The binder covers a surface of the Protochlamydia 8-oxo-dGTP diphosphatase made of several loops and the strands between them, where exposed hydrophobic side chains lie among charged ones. It is a 63-residue minibinder with three helices. All structures and binding effects described here come from computation, not measurement.

Target sequence: MRKMSEFFKNRPNDFFSNLRVVICFIEYKDTILFLQRSKSLIAPLKWAIPGGKVEKEESNFAALKREIFEELALKIDNREKINLINNVFVRHAFADYELILYRWITYEKPAITLNSNEHVNFIWSPFLKILNLDLIEGQLEAFKLVYENDYSFIRDYGRQ

Starting binder: MTREEVKELIKEFFNQLPDLPKEETVRLFKKKLGEDGDLTEEELEEIYDEAYEEYVEEYREQQ

Structure prediction before any mutation:
Amino acid sequence: MRKMSEFFKNRPNDFFSNLRVVICFIEYKDTILFLQRSKSLIAPLKWAIPGGKVEKEESNFAALKREIFEELALKIDNREKINLINNVFVRHAFADYELILYRWITYEKPAITLNSNEHVNFIWSPFLKILNLDLIEGQLEAFKLVYENDYSFIRDYGRQ
Amino acid sequence: MTREEVKELIKEFFNQLPDLPKEETVRLFKKKLGEDGDLTEEELEEIYDEAYEEYVEEYREQQ
């Protein structure tokens, strides 16, 4: 049986890693943007939320802006519409890292231009169809964490 | 913990953070193992390389 990753909202006492990863759930109406990894990469052809590693001299939000521009050719302004939802601590057996979860609600559908060396496709997936995607491990759990506790999001789409 | 068990955990980690460089992955695993582990950083680097080769080969076999 494969071990599952553990997600903590509070840093465990024995959590040693300084590794930080940012990802951003980019929404348009009731859909979320997913990117399909190139066949030439580790985890080939799997689907992932846009994002990446925070570099040593970089803030979380600066890393988010850089990664989104590199992957999608989208510029994020510094406006309030991009929300930090959670910093969570992820543990997989012998490896720990911090995952920083952003949500960007768009009111006009962004024009997506992929970096074809990294990603070969994209999809705007309805929430109910996310389980149909072959996701990078842990990202379904991240989605559930972000959306489980968002009363504003649920109410806006009439989910009752 | 056996060398083979560590290798399998690294392969599972590839599915979670596939873009993490080798040296950072080794450091993460070393920190957890280093308190009581028998594996040196050099041995973890070797295990990483084996895990990567096996991961790539297993993907190719699925095609």

At the start, the binder's first two helices lie against the target's His92–Ala95 loop, and its third helix meets the target's Ile42–Pro44 loop. The binder's own loop, residues 17 to 20, runs between these patches, near target Arg37, Lys53 and Tyr97. Each step is compared with the reference, the best design so far, which initially is the starting binder.

The first step is Q62R, near the end of the third helix, where the glutamine makes no lasting contact with the target. Predicted affinity is about the same. The arginine finds no steady partner either, which probably explains the indifference, and the reference stays.

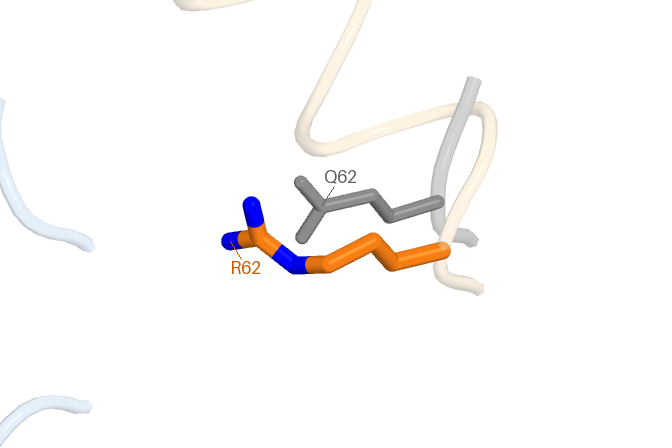
Q62R, with no target residue near enough to draw; close-ups show the old side chain in gray, the new one in orange and target residues in blue. Throughout, dashed lines are the polar contacts of just the one model drawn; the description keeps to bonds found in a majority of the models.

Next comes F13Y+L20M+E24D+Y59W. In the reference, binder Phe13 rests on target Ala95, Leu20 lies against target Leu19 and Lys53, Glu24 grazes that same pair, and Tyr59 covers target Pro44. The set is predicted to be harmless but no help, and is not kept. Tyr13 and Met20 retain the old contacts, Asp24 forms a salt bridge with target Lys53, and Trp59 extends to target Leu45. These conservative swaps seem to preserve the interface, though the added contacts bring no net gain.

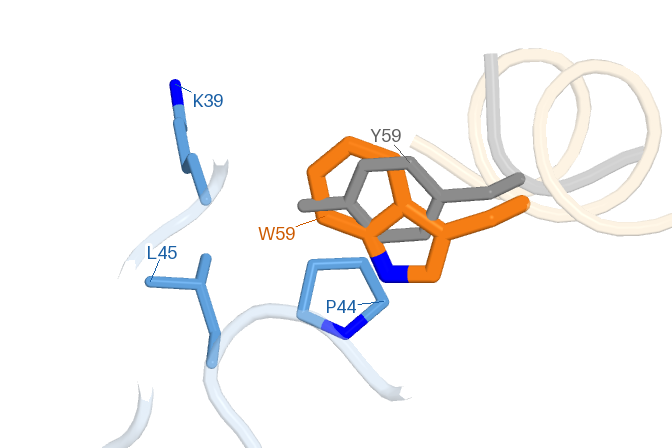
Y59W beside target Lys39, Pro44 and Leu45.

F13S, in the first helix, removes the ring that rests on target Ala95. Binding is predicted to be essentially unchanged, so the reference stands. The serine has no steady contact with the target, suggesting that the ring contributes little overall.

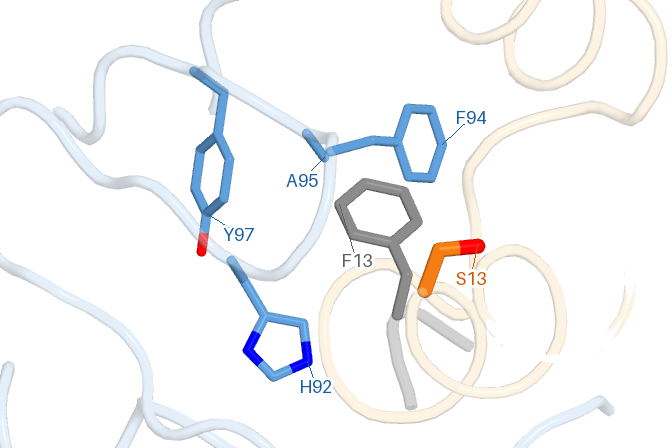
F13S with target His92, Phe94, Ala95 and Tyr97.

P18Y changes the binder's loop, where the proline nestles among target Arg37, Ile42, Ala43 and Ile136. This is predicted to impair binding severely, and it is dropped. The variant cannot be placed reliably on the target. Proline is compact and restricts the backbone, so tyrosine may both fit the site poorly and loosen the loop.

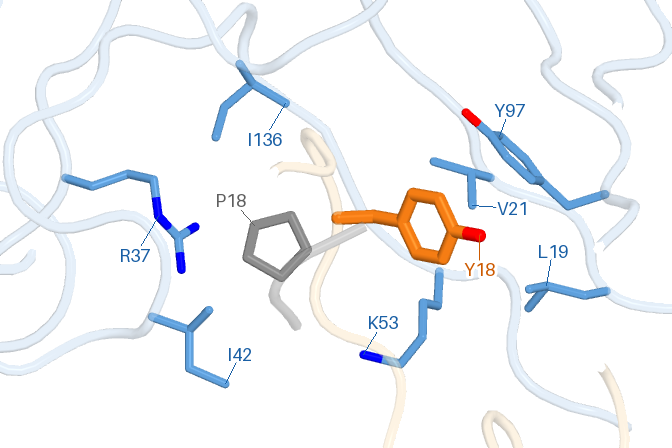
P18Y laid onto the earlier pose, with target residues including Arg37, Ile42, Tyr97 and Ile136.

At the end of the first helix, Q16A shortens a glutamine that hydrogen-bonds to target Ser5 and Tyr97 and leans on Glu137. Predicted affinity is higher, and this becomes the reference. The alanine sits against target His92 and Glu137, while binder Glu12 gains contact with target Ala93. The lost hydrogen bonds may not have repaid the cost of stripping water from a polar side chain, and a helix-favoring methyl group may let the helix settle more comfortably.

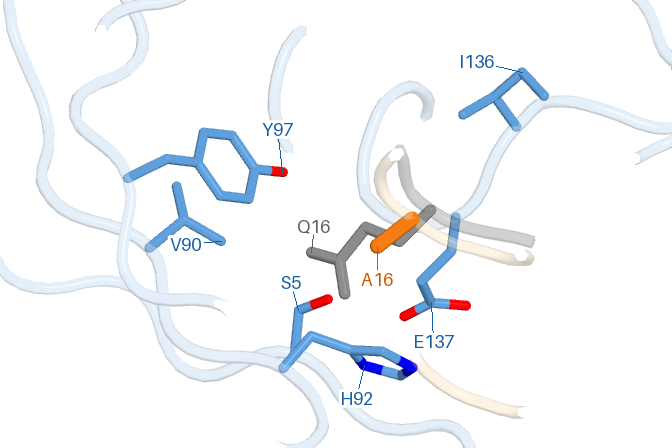
Q16A among target Ser5, His92, Tyr97 and Glu137.

The following step is F13G+F29L+Y59E+Q62R. The binder's Phe13, Phe29 and Tyr59 touch target Ala95, Phe94 and Pro44 respectively, and Gln62 has no regular partner. Together the changes are predicted to stabilize the complex, and all are carried forward. Gly13 only brushes the target's His92–Phe94 stretch, Leu29 and Glu59 keep their predecessors' partners, and Arg62 remains free. Target Phe94 now meets binder Leu20, Thr25 and Leu28 while leaving Met1 and Leu33. Smaller side chains may have opened a better seat for its ring, but no single change can be credited.

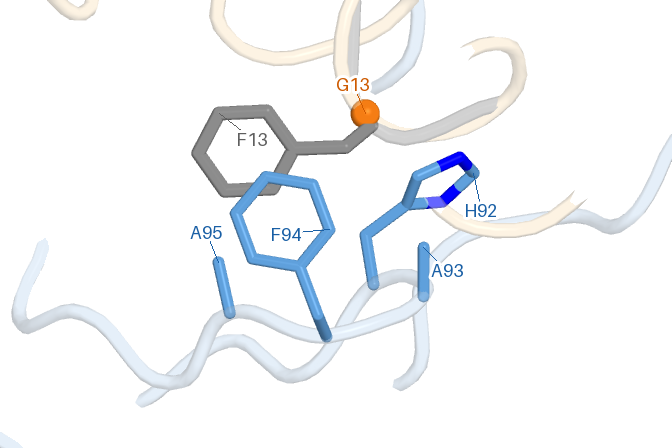
F13G next to target His92, Ala93, Phe94 and Ala95.

G13A+F14L+D19A+E59D alters the glycine skimming the target's Phe94 loop, the phenylalanine on target Ile42, the aspartate salt-bridged to target Arg37 and the glutamate on target Pro44. The combination is predicted to be very harmful and is discarded. No dependable pose emerges. Losing the salt bridge, reducing the cover on Ile42 and crowding the Phe94 loop are all plausible causes that this step cannot separate.

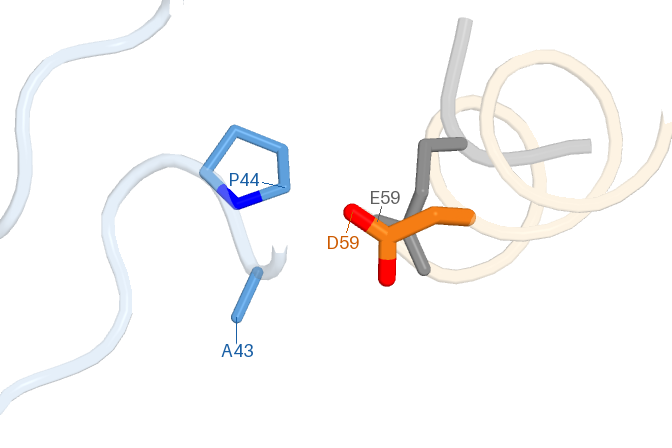
E59D laid onto the earlier pose, beside target Ala43 and Pro44.

In the second helix, E24R reverses the charge of a glutamate in glancing contact with target Lys53. Predicted affinity is lower, and the glutamate stays. The arginine lies against target Leu19, and binder Lys32 loses contact with target Phe16. A positive charge so near the target's lysine is a likely liability.

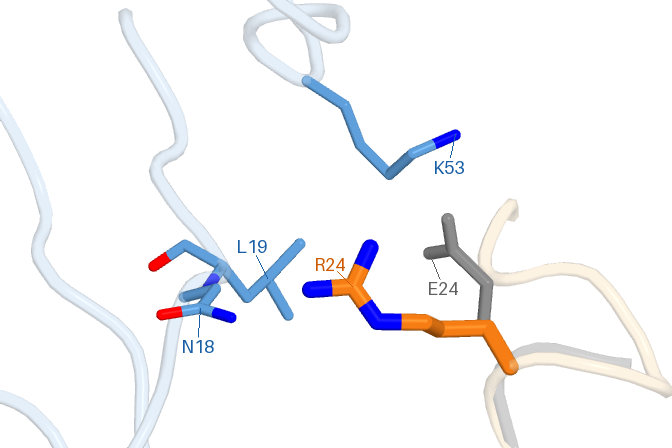
E24R near target Asn18, Leu19 and Lys53.

L17D puts a carboxylate in the binder's loop, in place of a leucine lying against target Tyr97. The change is predicted to destabilize the complex greatly and is rejected. There is no trustworthy pose to inspect, but the leucine occupies a largely hydrophobic patch, where burying a charge would probably be costly.

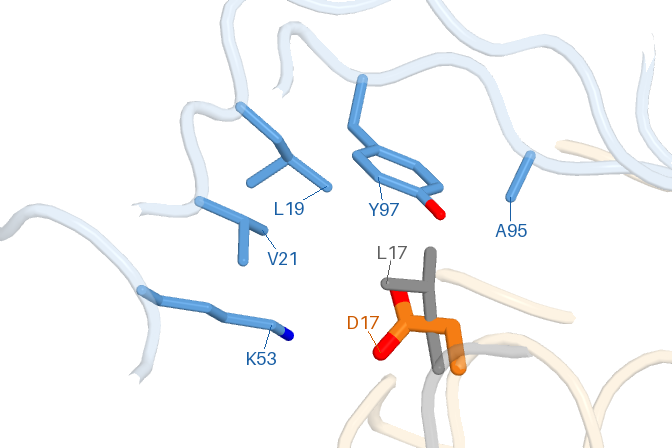
L17D with target Leu19, Val21, Lys53, Ala95 and Tyr97.

V56M lengthens a third-helix residue that has no consistent contact with the target. It is predicted to improve binding and joins the reference. The methionine reaches target Leu41 and Pro44. Its flexible, nonpolar chain apparently covers hydrophobic surface that valine is too short to reach.

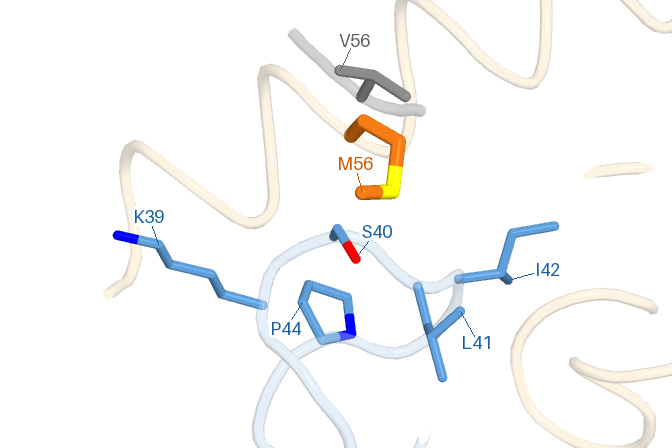
V56M beside target Leu41, Ile42 and Pro44.

Then comes D19S+E24Y+L29V+E59S. Binder Asp19 pairs with target Arg37, Glu24 has no steady partner in this reference, Leu29 touches target Phe94, and Glu59 touches target Pro44. Predicted affinity hardly moves, and the set is not adopted. Ser19 hydrogen-bonds to the arginine, Tyr24 lies on target Leu19 and Lys53, and Val29 and Ser59 keep the old contacts. The salt bridge thus seems replaceable by a hydrogen bond, although gains and losses could be cancelling.

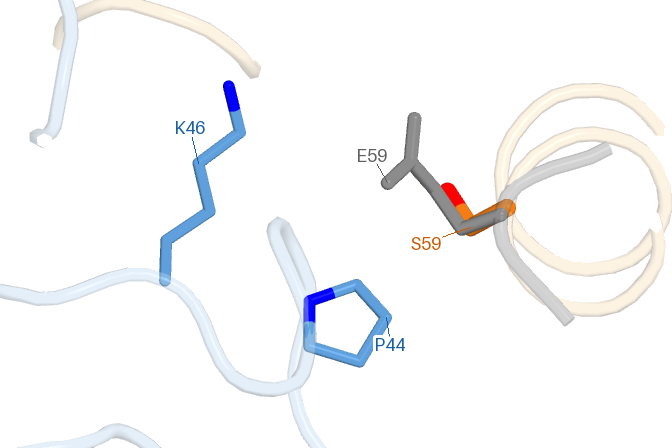
E59S with target Pro44 and Lys46.

Y52Q replaces a third-helix ring that lies on target Ile42. The change is predicted to be neutral, leaving the reference as it is. Glutamine still touches the isoleucine, and binder Gln63 gains a hydrogen bond to the backbone of target Pro44. This contact does not appear to need an aromatic ring.

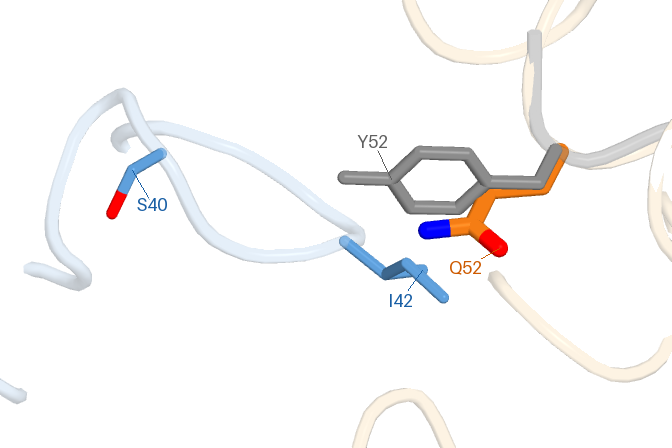
Y52Q near target Ser40 and Ile42.

L39F falls in the loop between the binder's second and third helices, where the leucine makes no sustained target contact. It is predicted to be harmless, without benefit, and is left behind. The phenylalanine is also away from the target, the probable reason it matters so little. Binder Gln63 again bonds to the backbone of target Pro44, with no evident reward.

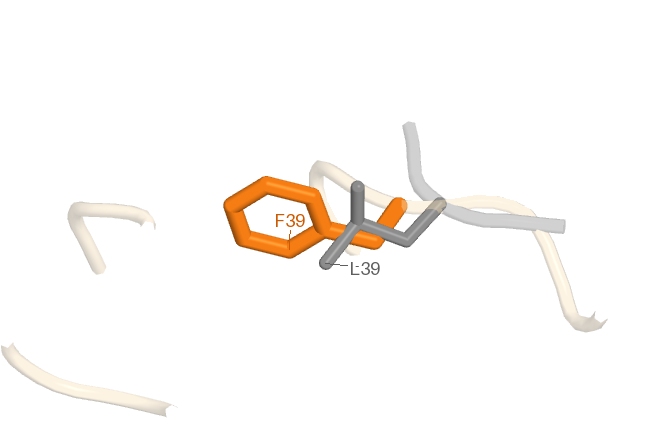
L39F, with no target residue close enough to draw.

P18R returns to the proline held among target Arg37, Ile42, Ala43 and Ile136. Arginine here is predicted to impair binding, and the proline is retained. The new side chain touches target Ile136 and hydrogen-bonds to the backbone of target Ile49, but it gives up Ile42 and Ala43 and brings its charge close to Arg37. Repulsion probably adds to the cost of losing the proline's fit.

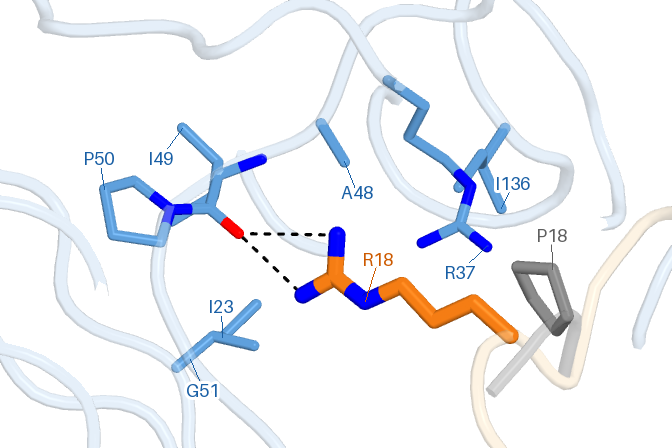
P18R with target residues including Arg37, Ile49 and Ile136.

E12S+L28I changes both of the first two helices. Binder Glu12 touches target Arg2 and makes a backbone hydrogen bond to target His92, while Leu28 lies on target Phe94. The pair is predicted to be helpful and becomes the reference. Ser12 touches target Lys3, and Ile28 spans target Phe94 and Ala95. Binder Asn15 and Leu17 gain contact with target Glu137 and Leu19 respectively, and binder Lys32 now hydrogen-bonds to the backbone of target Ala93, although Lys31 leaves target Phe16. A closer fit around the Phe94 loop could explain the gain, but either change might be responsible.

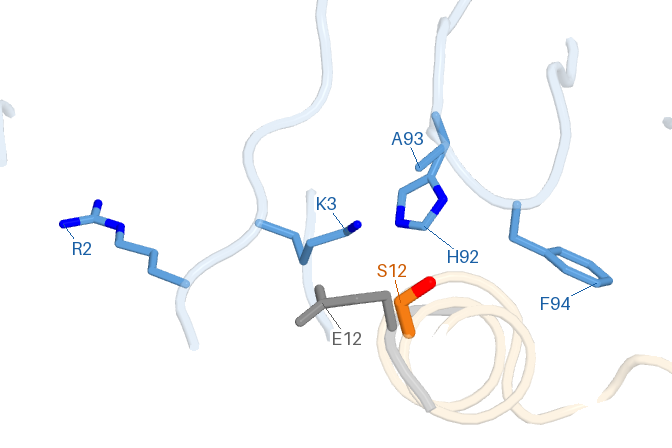
E12S with target Arg2, Lys3, His92, Ala93 and Phe94.

F14W+A16H enlarges the binder's phenylalanine on target Ile42 and its alanine against target His92 and Glu137. The complex is predicted to be destabilized, so neither change is kept. Trp14 stays on the isoleucine, and His16 restores the hydrogen bonds to target Ser5 and Tyr97 that glutamine once made. Despite these and other new hydrogen bonds, nonpolar contacts disappear: binder Leu17 leaves target Leu19, Pro18 leaves target Ile136, and Ile28 leaves target Ala95. Added bulk at either position may be shifting the binder off its seat.

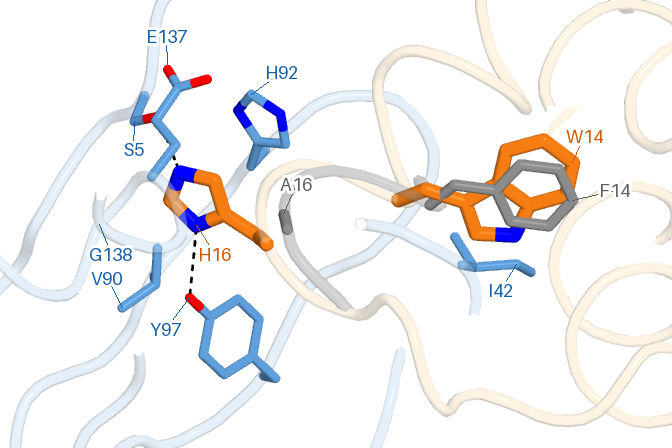
A16H and F14W with target residues including Ser5, Ile42, His92, Tyr97 and Glu137.

P18L puts an aliphatic side chain in place of the proline that contacts target Arg37, Ile42, Ala43 and Ile136. Predicted affinity is far lower, and the reference holds. The leucine ends up at a different site, against target Val21, Lys53 and Tyr97, and the backbone-to-backbone hydrogen bond between binder Asn15 and target Glu137 is lost. Hydrophobicity alone seems insufficient. Taken with tyrosine and arginine, this points to a need for proline's shape and rigidity.

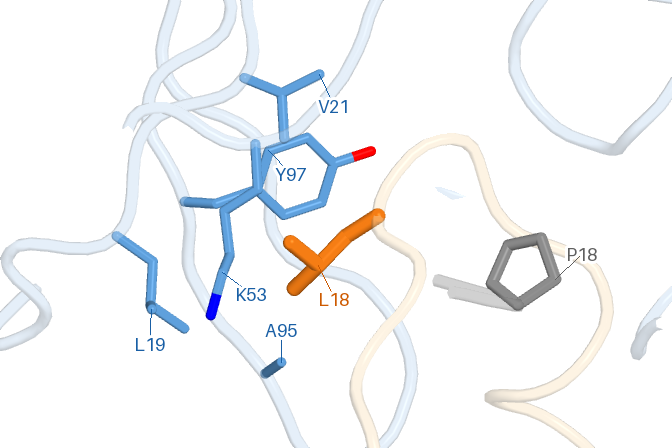
P18L, with the old binder laid onto the new pose, near target Leu19, Val21, Lys53, Ala95 and Tyr97.

The best design overall carries E12S+F13G+Q16A+L28I+F29L+V56M+Y59E+Q62R. Its predicted binding is far better than that of the start, and its interface is modelled with confidence. In this complex, binder Glu24 forms a salt bridge with target Lys53, and Arg62 forms one with target Asp134 while also lying near the like charge of target Lys46.

Final binder: MTREEVKELIKSGFNALPDLPKEETVRILKKKLGEDGDLTEEELEEIYDEAYEEYMEEERERQ

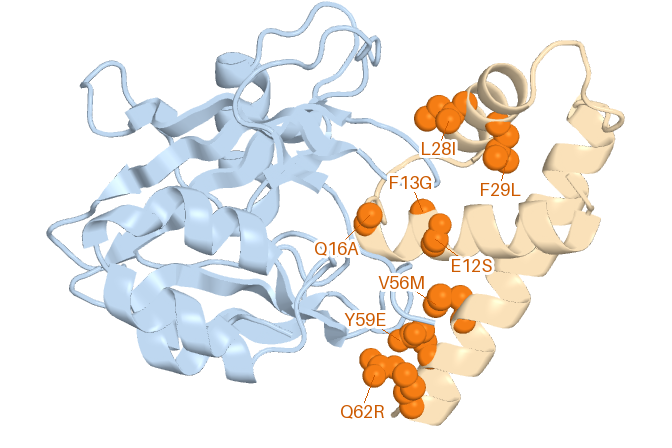
The final complex, with the target in pale blue, the binder in pale orange and side chains that differ from the start as orange spheres.

Against this target, the predictions favor a binder anchored by its loop: proline at position 18 between target Arg37, Ile42 and Ile136, a hydrophobic residue at 17 against target Tyr97, and a side chain at 19 that can bond to Arg37. They favor small residues at binder positions 12, 13 and 16, with aliphatic ones at 20, 28 and 29 around target Phe94, though of these only Ala16 shows a benefit in isolation. On the other flank, they favor a long nonpolar residue at binder position 56 to cover target Leu41 and Pro44, while Phe14 stays on target Ile42 and positions 52 and 59 tolerate variety. They disfavor replacing the proline, burying a charge at 17, bringing positive charge near target Arg37 or Lys53, and adding bulk around binder positions 14 and 16, even when it brings extra hydrogen bonds.